# Reshaping a minibinder against a SnoaL-like domain

The target is a SnoaL-like domain-containing protein.

Target sequence: MTASTLADQYFATWNAADADRRAELIASTWTADATFQDPSFEATGPDELNKLIGAAQQLFPGLSFVRVGNIDEHHGYLRWTWHLKAEGQEPVAGGTDIVILAADGKIQKLIGFHDFAPAH

Starting binder: GKEAVERVARKIAEYIREIVGPDEKYFNLALPAYGYIVSTPLYAKLEEGDEEVDEDELFEAFKRRLREEIRKAQ

Modelled complex:
């Protein structure tokens, strides 16, 4: 699986409203013991991650997570940047994620940082 | 059910915008408080439709946790 395909699946997960669809994406994208941590949230394993994403979506109705720029990759680490925005609008938040891949190419750990937070 | 937790989430989102306001510090503390609440049995029971669980209980739990996060940041 290419880095671009993995990133597409990751952001599709955050943008999918249907919990069963998210579960499918998570199973194909993340290892069973994977962890997600950023300044706001943390989750271990697919069920916690799915629940967290679904709940987070409720805080940002009408907004989508969009990857911006290139994906940097070396030694099984990825780094990418994202924006949270409505289509055609300026982003309200953005962040940078460090992704640690397992041997099978799935995400084993994601460490997120916020570059800017939602404005009023 | 799902509608109940969605109603509480909308109430929380409004609380963040109106009461916590544009103060980015409090907004950044409110998200961790919400993430904590989502992980609790109270949230799970409300989502499952347990009639013994009140939406107000979940919202008050969020506010208590938010006050904790604010205190820890001071």
């Amino acid at each position: 699986m290419t880095a671009s395909t993995l990133a597409d699946q990751y952001f599709a997960t955050w943008n999918a409203a249907d919990a069963d669809r998210r579960a499918e994406l998570i199973a194909s994208t993340w290892t069973a013991d994977a962890t997600f941590q950023d300044p706001s949230f943390e989750a271990t394993g697919p069920d916690e991650l799915n629940k967290l994403i679904g709940a987070a979506q409720q805080l940002f109705p009408g907004l989508s997570f969009v990857r911006v720029g290139n994906i940097d990759e070396h030694h099984g680490y990825l780094r990418w940047t994202w924006h949270l925005k409505a289509e055609g609008q300026e982003p309200v938040a953005g962040g940078t994620d460090i992704v640690i891949l397992a041997a099978d190419g799935k995400i084993q750990k994601l460490i997120g940082f916020h570059d800017f937070a939602p404005a009023h | 059910g799902k509608e109940a937790v969605e109603r509480v989430a909308r109430k929380i989102a409004e609380y963040i915008r109106e009461i916590v306001g544009p103060d980015e510090k409090y907004f950044n503390l409110a998200l961790p408080a919400y993430g904590y609440i989502v992980s609790t049995p109270l949230y799970a029971k409300l989502e499952e439709g347990d009639e013994e669980v009140d939406e107000d209980e979940l919202f008050e739990a969020f506010k208590r946790r938010l006050r904790e996060e604010i205190r820890k940041a001071q």

All structures and effects on binding described here are computed predictions, not laboratory measurements.

## 1. Y43→L

Y43, in the binder's third helix, rests against target K51. Replacing it with leucine gives a large predicted regression from the running best, here the starting design. No reliable binding pose emerges. A broad aromatic face may cover the lysine's hydrocarbon stem better than leucine can.

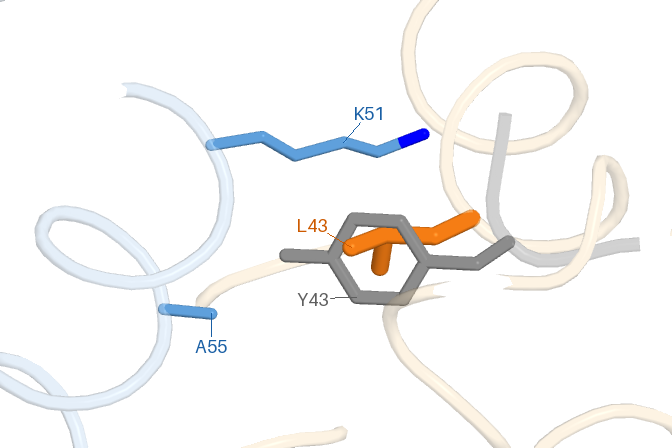
Y43→L is laid onto the earlier design's pose, with the old side chain gray, the new one orange, and target K51 and A55 blue. The close-ups each come from a single predicted structure, whose polar contacts are dashed; only those that persist from model to model count as bonds in the text.

## 2. Y34→L

The binder's Y34, in helix 2, lies against target A55 and L59 and hydrogen-bonds to the A55 backbone. Consider leucine here: predicted affinity falls far below the running best. The binder cannot be placed with confidence, plausibly because leucine supplies neither the ring nor the hydroxyl.

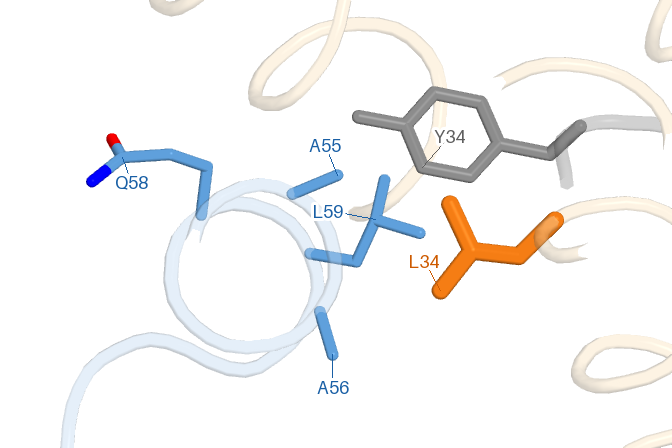
Y34→L is shown with target A55, A56, Q58 and L59.

## 3. E24→A

E24, early in binder helix 2, touches target A117. For the alanine variant, the computed result is a loss in binding relative to the running best. Its pose is uncertain, but a methyl group may be too short to reach the target.

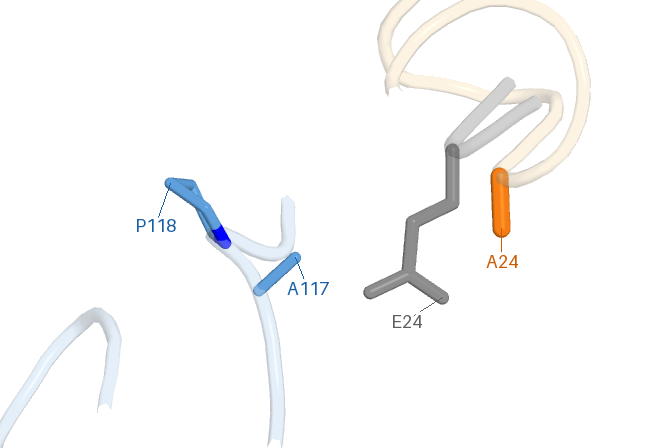
E24→A appears beside target A117 and P118.

## 4. P32→D

P32 sits within binder helix 2, against target S40. Aspartate here is predicted to be detrimental to binding. D32 only grazes target P39 and S40. Binder Y34 picks up target F41, but binder P22 loses target H120, and binder V38 and Y43 stop packing against target K51. A short, charged side chain may suit this loop poorly and shift the binder.

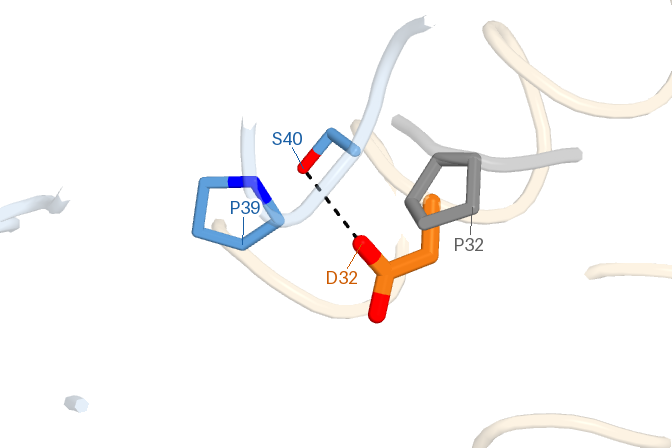
P32→D is shown with target P39 and S40.

## 5. N28→S

N28, also in binder helix 2, just brushes target A117. With serine, the binder likely ranks alongside the running best, so the substitution is not kept. S28 makes no lasting contact, and binder E24 loses its contact with target A117, apparently at little cost.

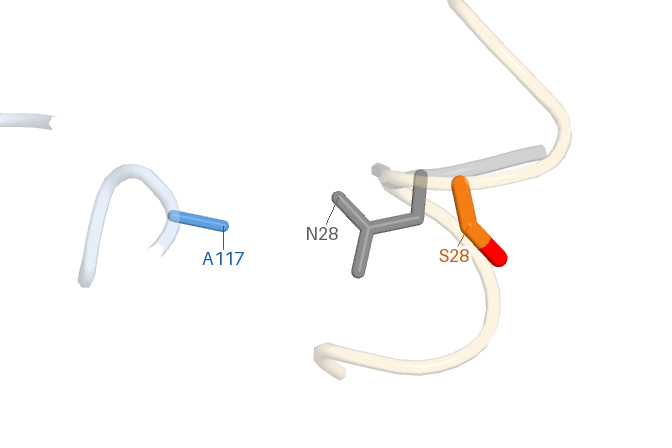
N28→S appears near target A117.

## 6. F27→I

The ring of F27, in binder helix 2, leans on target P118. Isoleucine brings a large modelled regression from the running best and leaves no dependable pose. Aromatic rings often stack well on proline, an arrangement that a branched aliphatic side chain probably cannot reproduce.

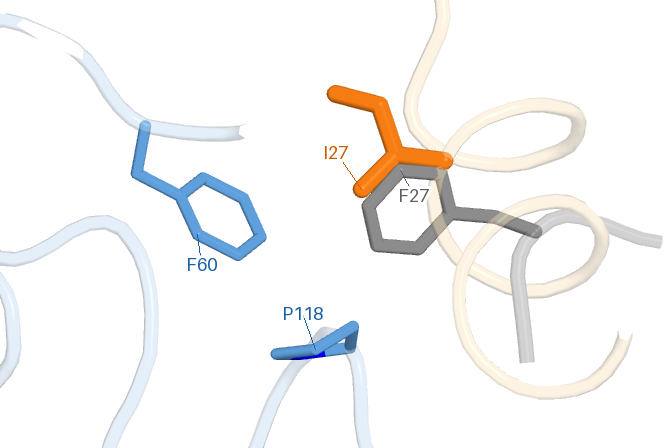
F27→I is shown with target F60 and P118.

## 7. P32→Q

Consider glutamine in place of binder P32, the neighbor of target S40. Predicted affinity rises, and this variant becomes the running best. Q32 keeps the S40 contact and hydrogen-bonds to the backbone of target P39, while binder N28 gains a hydrogen bond to target H114. These bonds may help, but so may the fact that glutamine is uncharged and favors a helix more than proline or aspartate does.

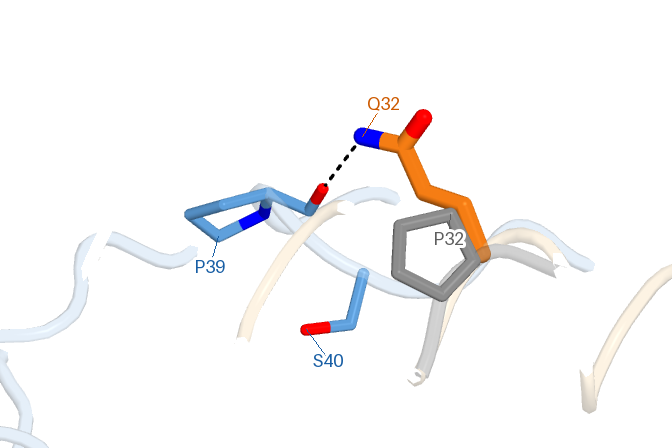
P32→Q appears beside target P39 and S40.

## 8. E6→L + E24→D + L31→V + V38→E

In binder helix 1, E6 touches target Q58. In helix 2, E24 meets target A117, L31 meets target S40, F41 and F60, and V38 meets target K51 and A55. For the combined variant, the computed result is a heavy loss in binding. No trustworthy pose remains. Shortening L31 or putting a charge at 38 could spoil nonpolar packing, but the effects cannot be separated.

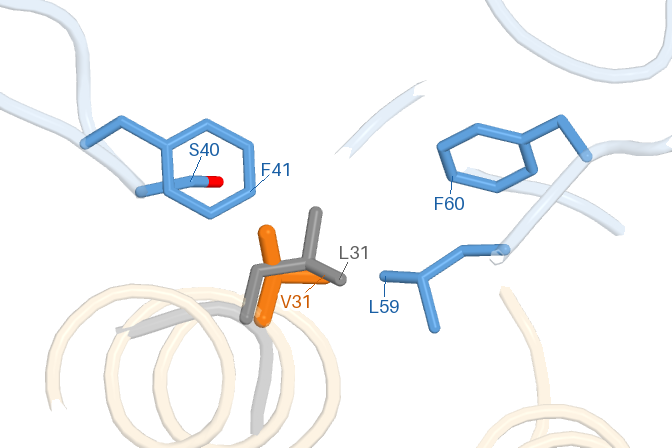
L31→V is laid onto the earlier design's pose, with target S40, F41, L59 and F60.

## 9. A9→F

The small A9 of binder helix 1 sits against target Q58. Phenylalanine here is predicted to be strongly detrimental to binding. The complex has no well-defined arrangement, perhaps because a ring cannot fit where a methyl group does.

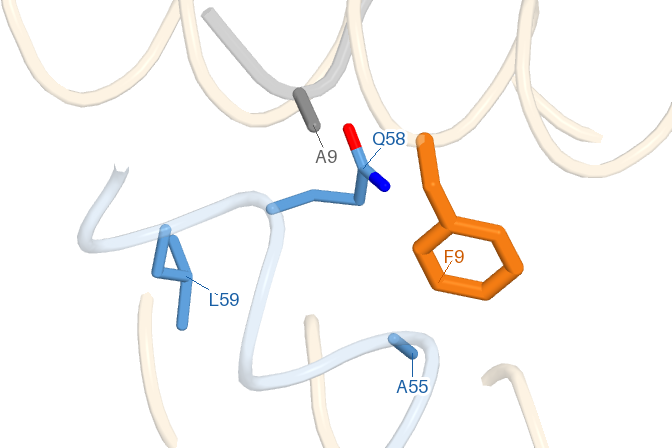
A9→F is shown with target A55, Q58 and L59.

## 10. N28→E + L31→A

Binder N28 now touches target P39 and hydrogen-bonds to target H114, while binder L31 contacts target S40, F41 and F60. With both substitutions, the binder likely ranks far below the running best. Its placement is unresolved. Lost leucine packing, the new charge at 28, or both could be responsible.

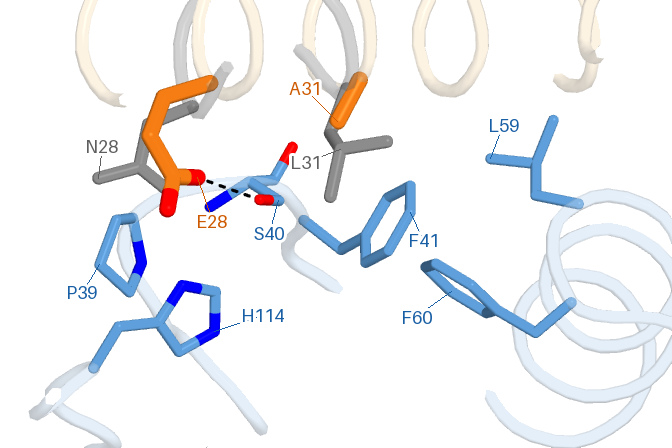
N28→E + L31→A is shown among target P39, S40, F41, L59, F60 and H114.

## 11. S39→L

S39, late in binder helix 2, has no stable contact with the target. Leucine is a predicted improvement on the running best and is carried forward. L39 nestles against target E48, K51 and L52, and binder V38 also reaches L52, although binder A13 loses touch with target L59. The larger nonpolar side chain probably extends the buried surface along the target's helix.

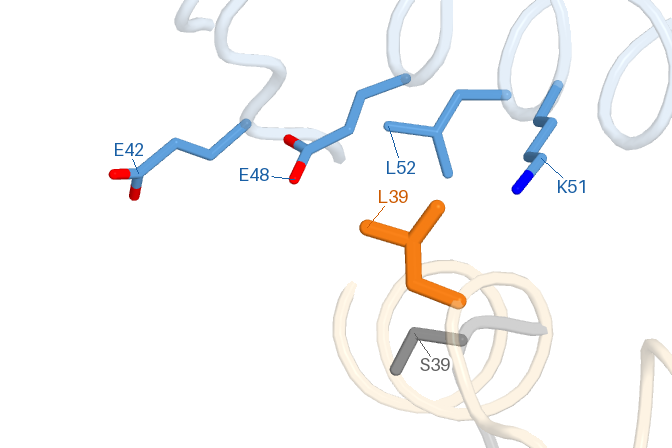
S39→L appears with target E42, E48, K51 and L52.

## 12. Y34→F

Binder Y34 contacts target F41, A55 and L59 and still bonds to the A55 backbone. Consider phenylalanine, which removes only the hydroxyl: expected affinity drops far below the running best. F34 keeps the packing, and binder A13 regains target L59, but the hydrogen bond is gone. Together with Y34→L, this suggests that nonpolar bulk cannot stand in for that bond.

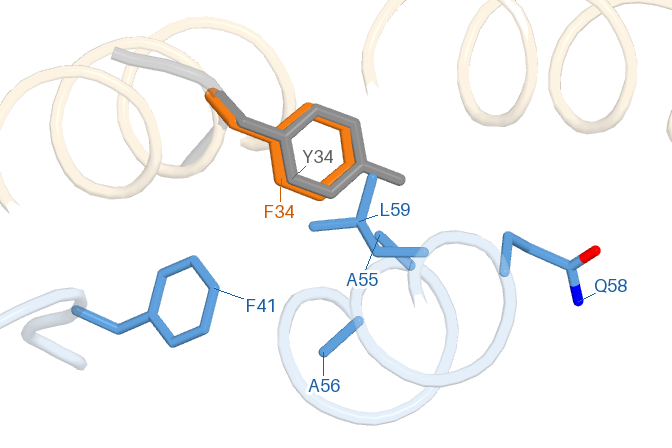
Y34→F is shown with target F41, A55, A56, Q58 and L59.

## 13. V20→A

V20, in binder helix 1, makes no persistent contact with the target. With alanine, the binder likely ranks level with the running best, and valine stays. A20 does not engage the target either, which may explain the indifference.

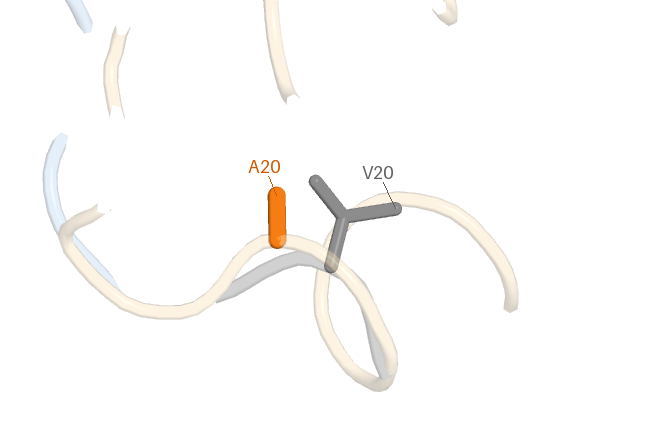
V20→A is shown with no target residue close enough to draw.

## 14. I19→V + E24→Q + Q32→A + L66→F

Binder I19 in helix 1 and L66 in helix 4 have no steady partners on the target. Binder E24 touches target A117, and binder Q32 hydrogen-bonds to the backbone at target P39 and S40. Applied together, the four substitutions are predicted to benefit binding, and all enter the running best.

V19 and F66 stay off the interface, and Q24 still touches target A117. A32 rests on target S40 without glutamine's hydrogen bonds, while the backbone of binder N28 gains a bond to S40. Removing a charge at 24 or fitting a smaller residue at 32 might help, but this variant alone cannot assign credit.

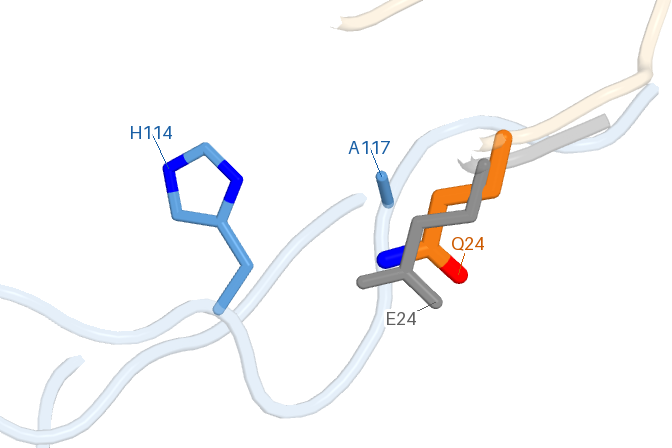
E24→Q appears beside target H114 and A117.

## 15. V8→L + D54→S

Neither V8 in binder helix 1 nor D54 in a binder loop holds a contact with the target. With both substitutions, the binder likely ranks above the running best, which it replaces. L8 and S54 also lack steady target contacts, so the interface does not explain the gain.

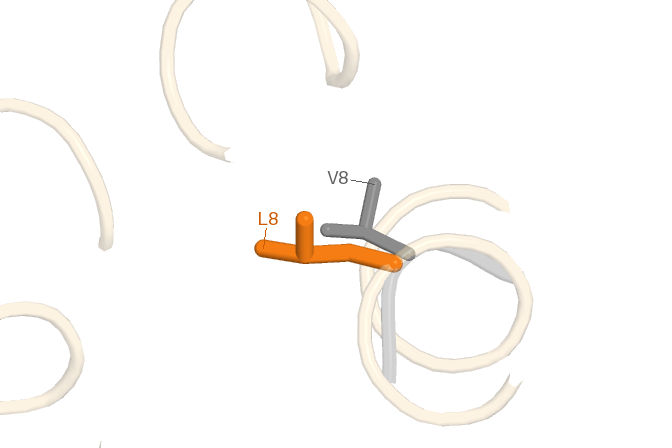
V8→L is shown with no target residue near enough to include.

## 16. L31→F

In the running best, binder L31 packs steadily only against target S40. Phenylalanine gives a large predicted regression, even though F31 reaches target S40, F41, L59 and F60. Touching more residues need not mean fitting better, and the rigid ring may crowd a space that suits leucine.

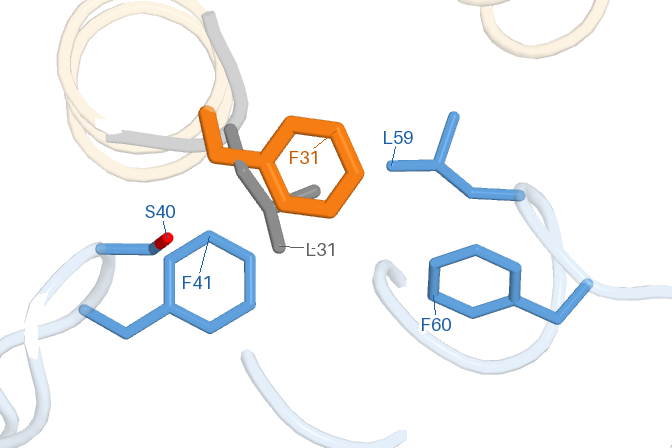
L31→F appears among target S40, F41, L59 and F60.

## 17. L31→R + G35→E

Binder L31 touches target S40, and G35, one helical turn along, skims target F41 and L52. Consider arginine and glutamate at these positions: modelled affinity is sharply lowered relative to the running best.

R31 keeps the S40 contact, while E35 presses against target F41, E42 and L52 and bonds to the E42 backbone. However, binder Q24 loses the hydrogen bond it now makes to the backbone of target H114, and binder N28 loses its H114 bond too. Long, charged side chains may push the helix out of position on this largely nonpolar patch.

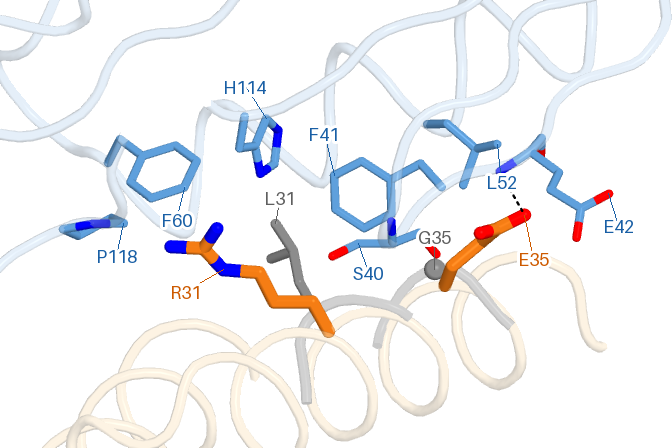
L31→R + G35→E is shown with target S40, F41, E42, L52, F60, H114 and P118.

## 18. I12→M + G35→L

I12, in binder helix 1, lies against target L59, while binder G35 lightly touches target F41 and L52. For this variant, the computed result is a large loss in binding, with no convincing pose. Both variants that enlarge G35 fare badly, hinting that space is tight there, though each carries a second substitution that could be to blame.

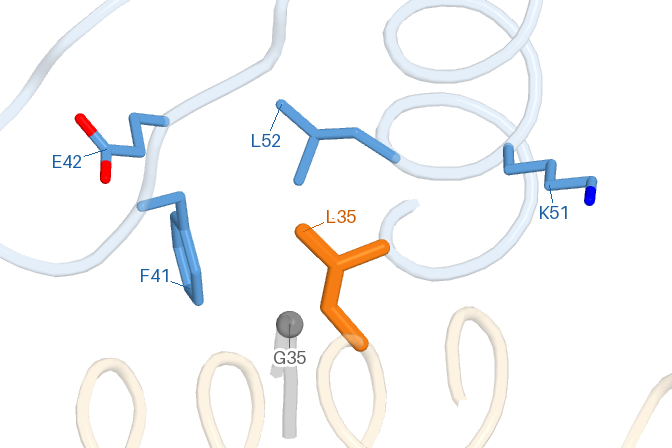
G35→L appears with target F41, E42, K51 and L52.

## 19. A32→Q

Binder A32 sits against target S40. Restoring glutamine is predicted to be detrimental to binding, so alanine stays. Q32 recovers its bonds to the backbone at target P39 and S40, and binder Y34 gains target F41. Yet binder Q24 loses its bond to target H114, and the binder's N28 backbone loses its bond to S40. In this setting alanine appears to let the helix seat better, which suggests that glutamine's earlier advantage over proline came partly from suiting a helix.

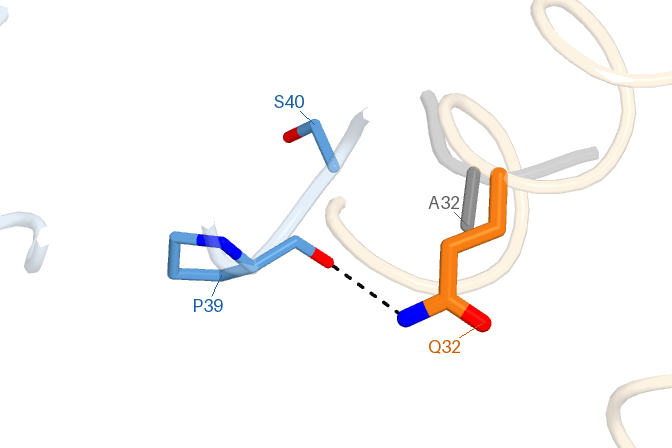
A32→Q is shown beside target P39 and S40.

## The overall best design

Variant 15 is the overall best and is predicted to bind far better than the starting design, with a confidently modelled interface. Relative to the start, it carries V8→L + I19→V + E24→Q + P32→A + S39→L + D54→S + L66→F.

Final binder: GKEAVERLARKIAEYIREVVGPDQKYFNLALAAYGYIVLTPLYAKLEEGDEEVSEDELFEAFKRRFREEIRKAQ

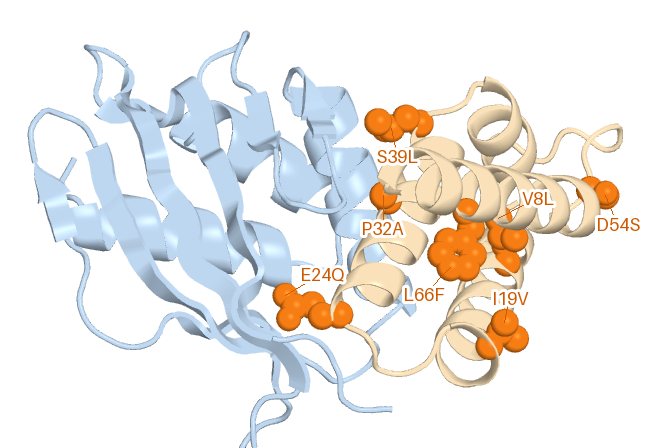
The whole final complex shows the target in pale blue and the binder in pale orange, with side chains that differ from the start as orange spheres.

## What this target wants from a binder

The predictions favor an interface carried by binder helix 2. They prefer an aromatic F27 against target F60, A117 and P118, a medium-sized leucine at 31 beside target S40, and a tyrosine at 34 that can hydrogen-bond to the backbone of target A55. Further along, the binder's nonpolar V38 and L39 cover the target helix around K51 and L52.

Facing the target's loop at P39 and S40, binder position 32 does best with a small, uncharged helix former: alanine outranks glutamine, which earlier outranks proline, while aspartate falls below proline. The binder's neutral, polar Q24 and N28 hydrogen-bond to target H114, though their separate value is unproven. Outside helix 2, the predictions favor keeping binder A9 small beside target Q58 and retaining Y43, although it has no steady contact in the final complex.

They disfavor trading the aromatic residues at binder positions 27, 34 and 43 for aliphatic ones, removing the Y34 hydroxyl, cutting 24 back to alanine, and placing phenylalanine at 9 or 31. Enlarging G35 or putting a charge at 31 or 38 also looks risky, though that evidence comes only from combined substitutions.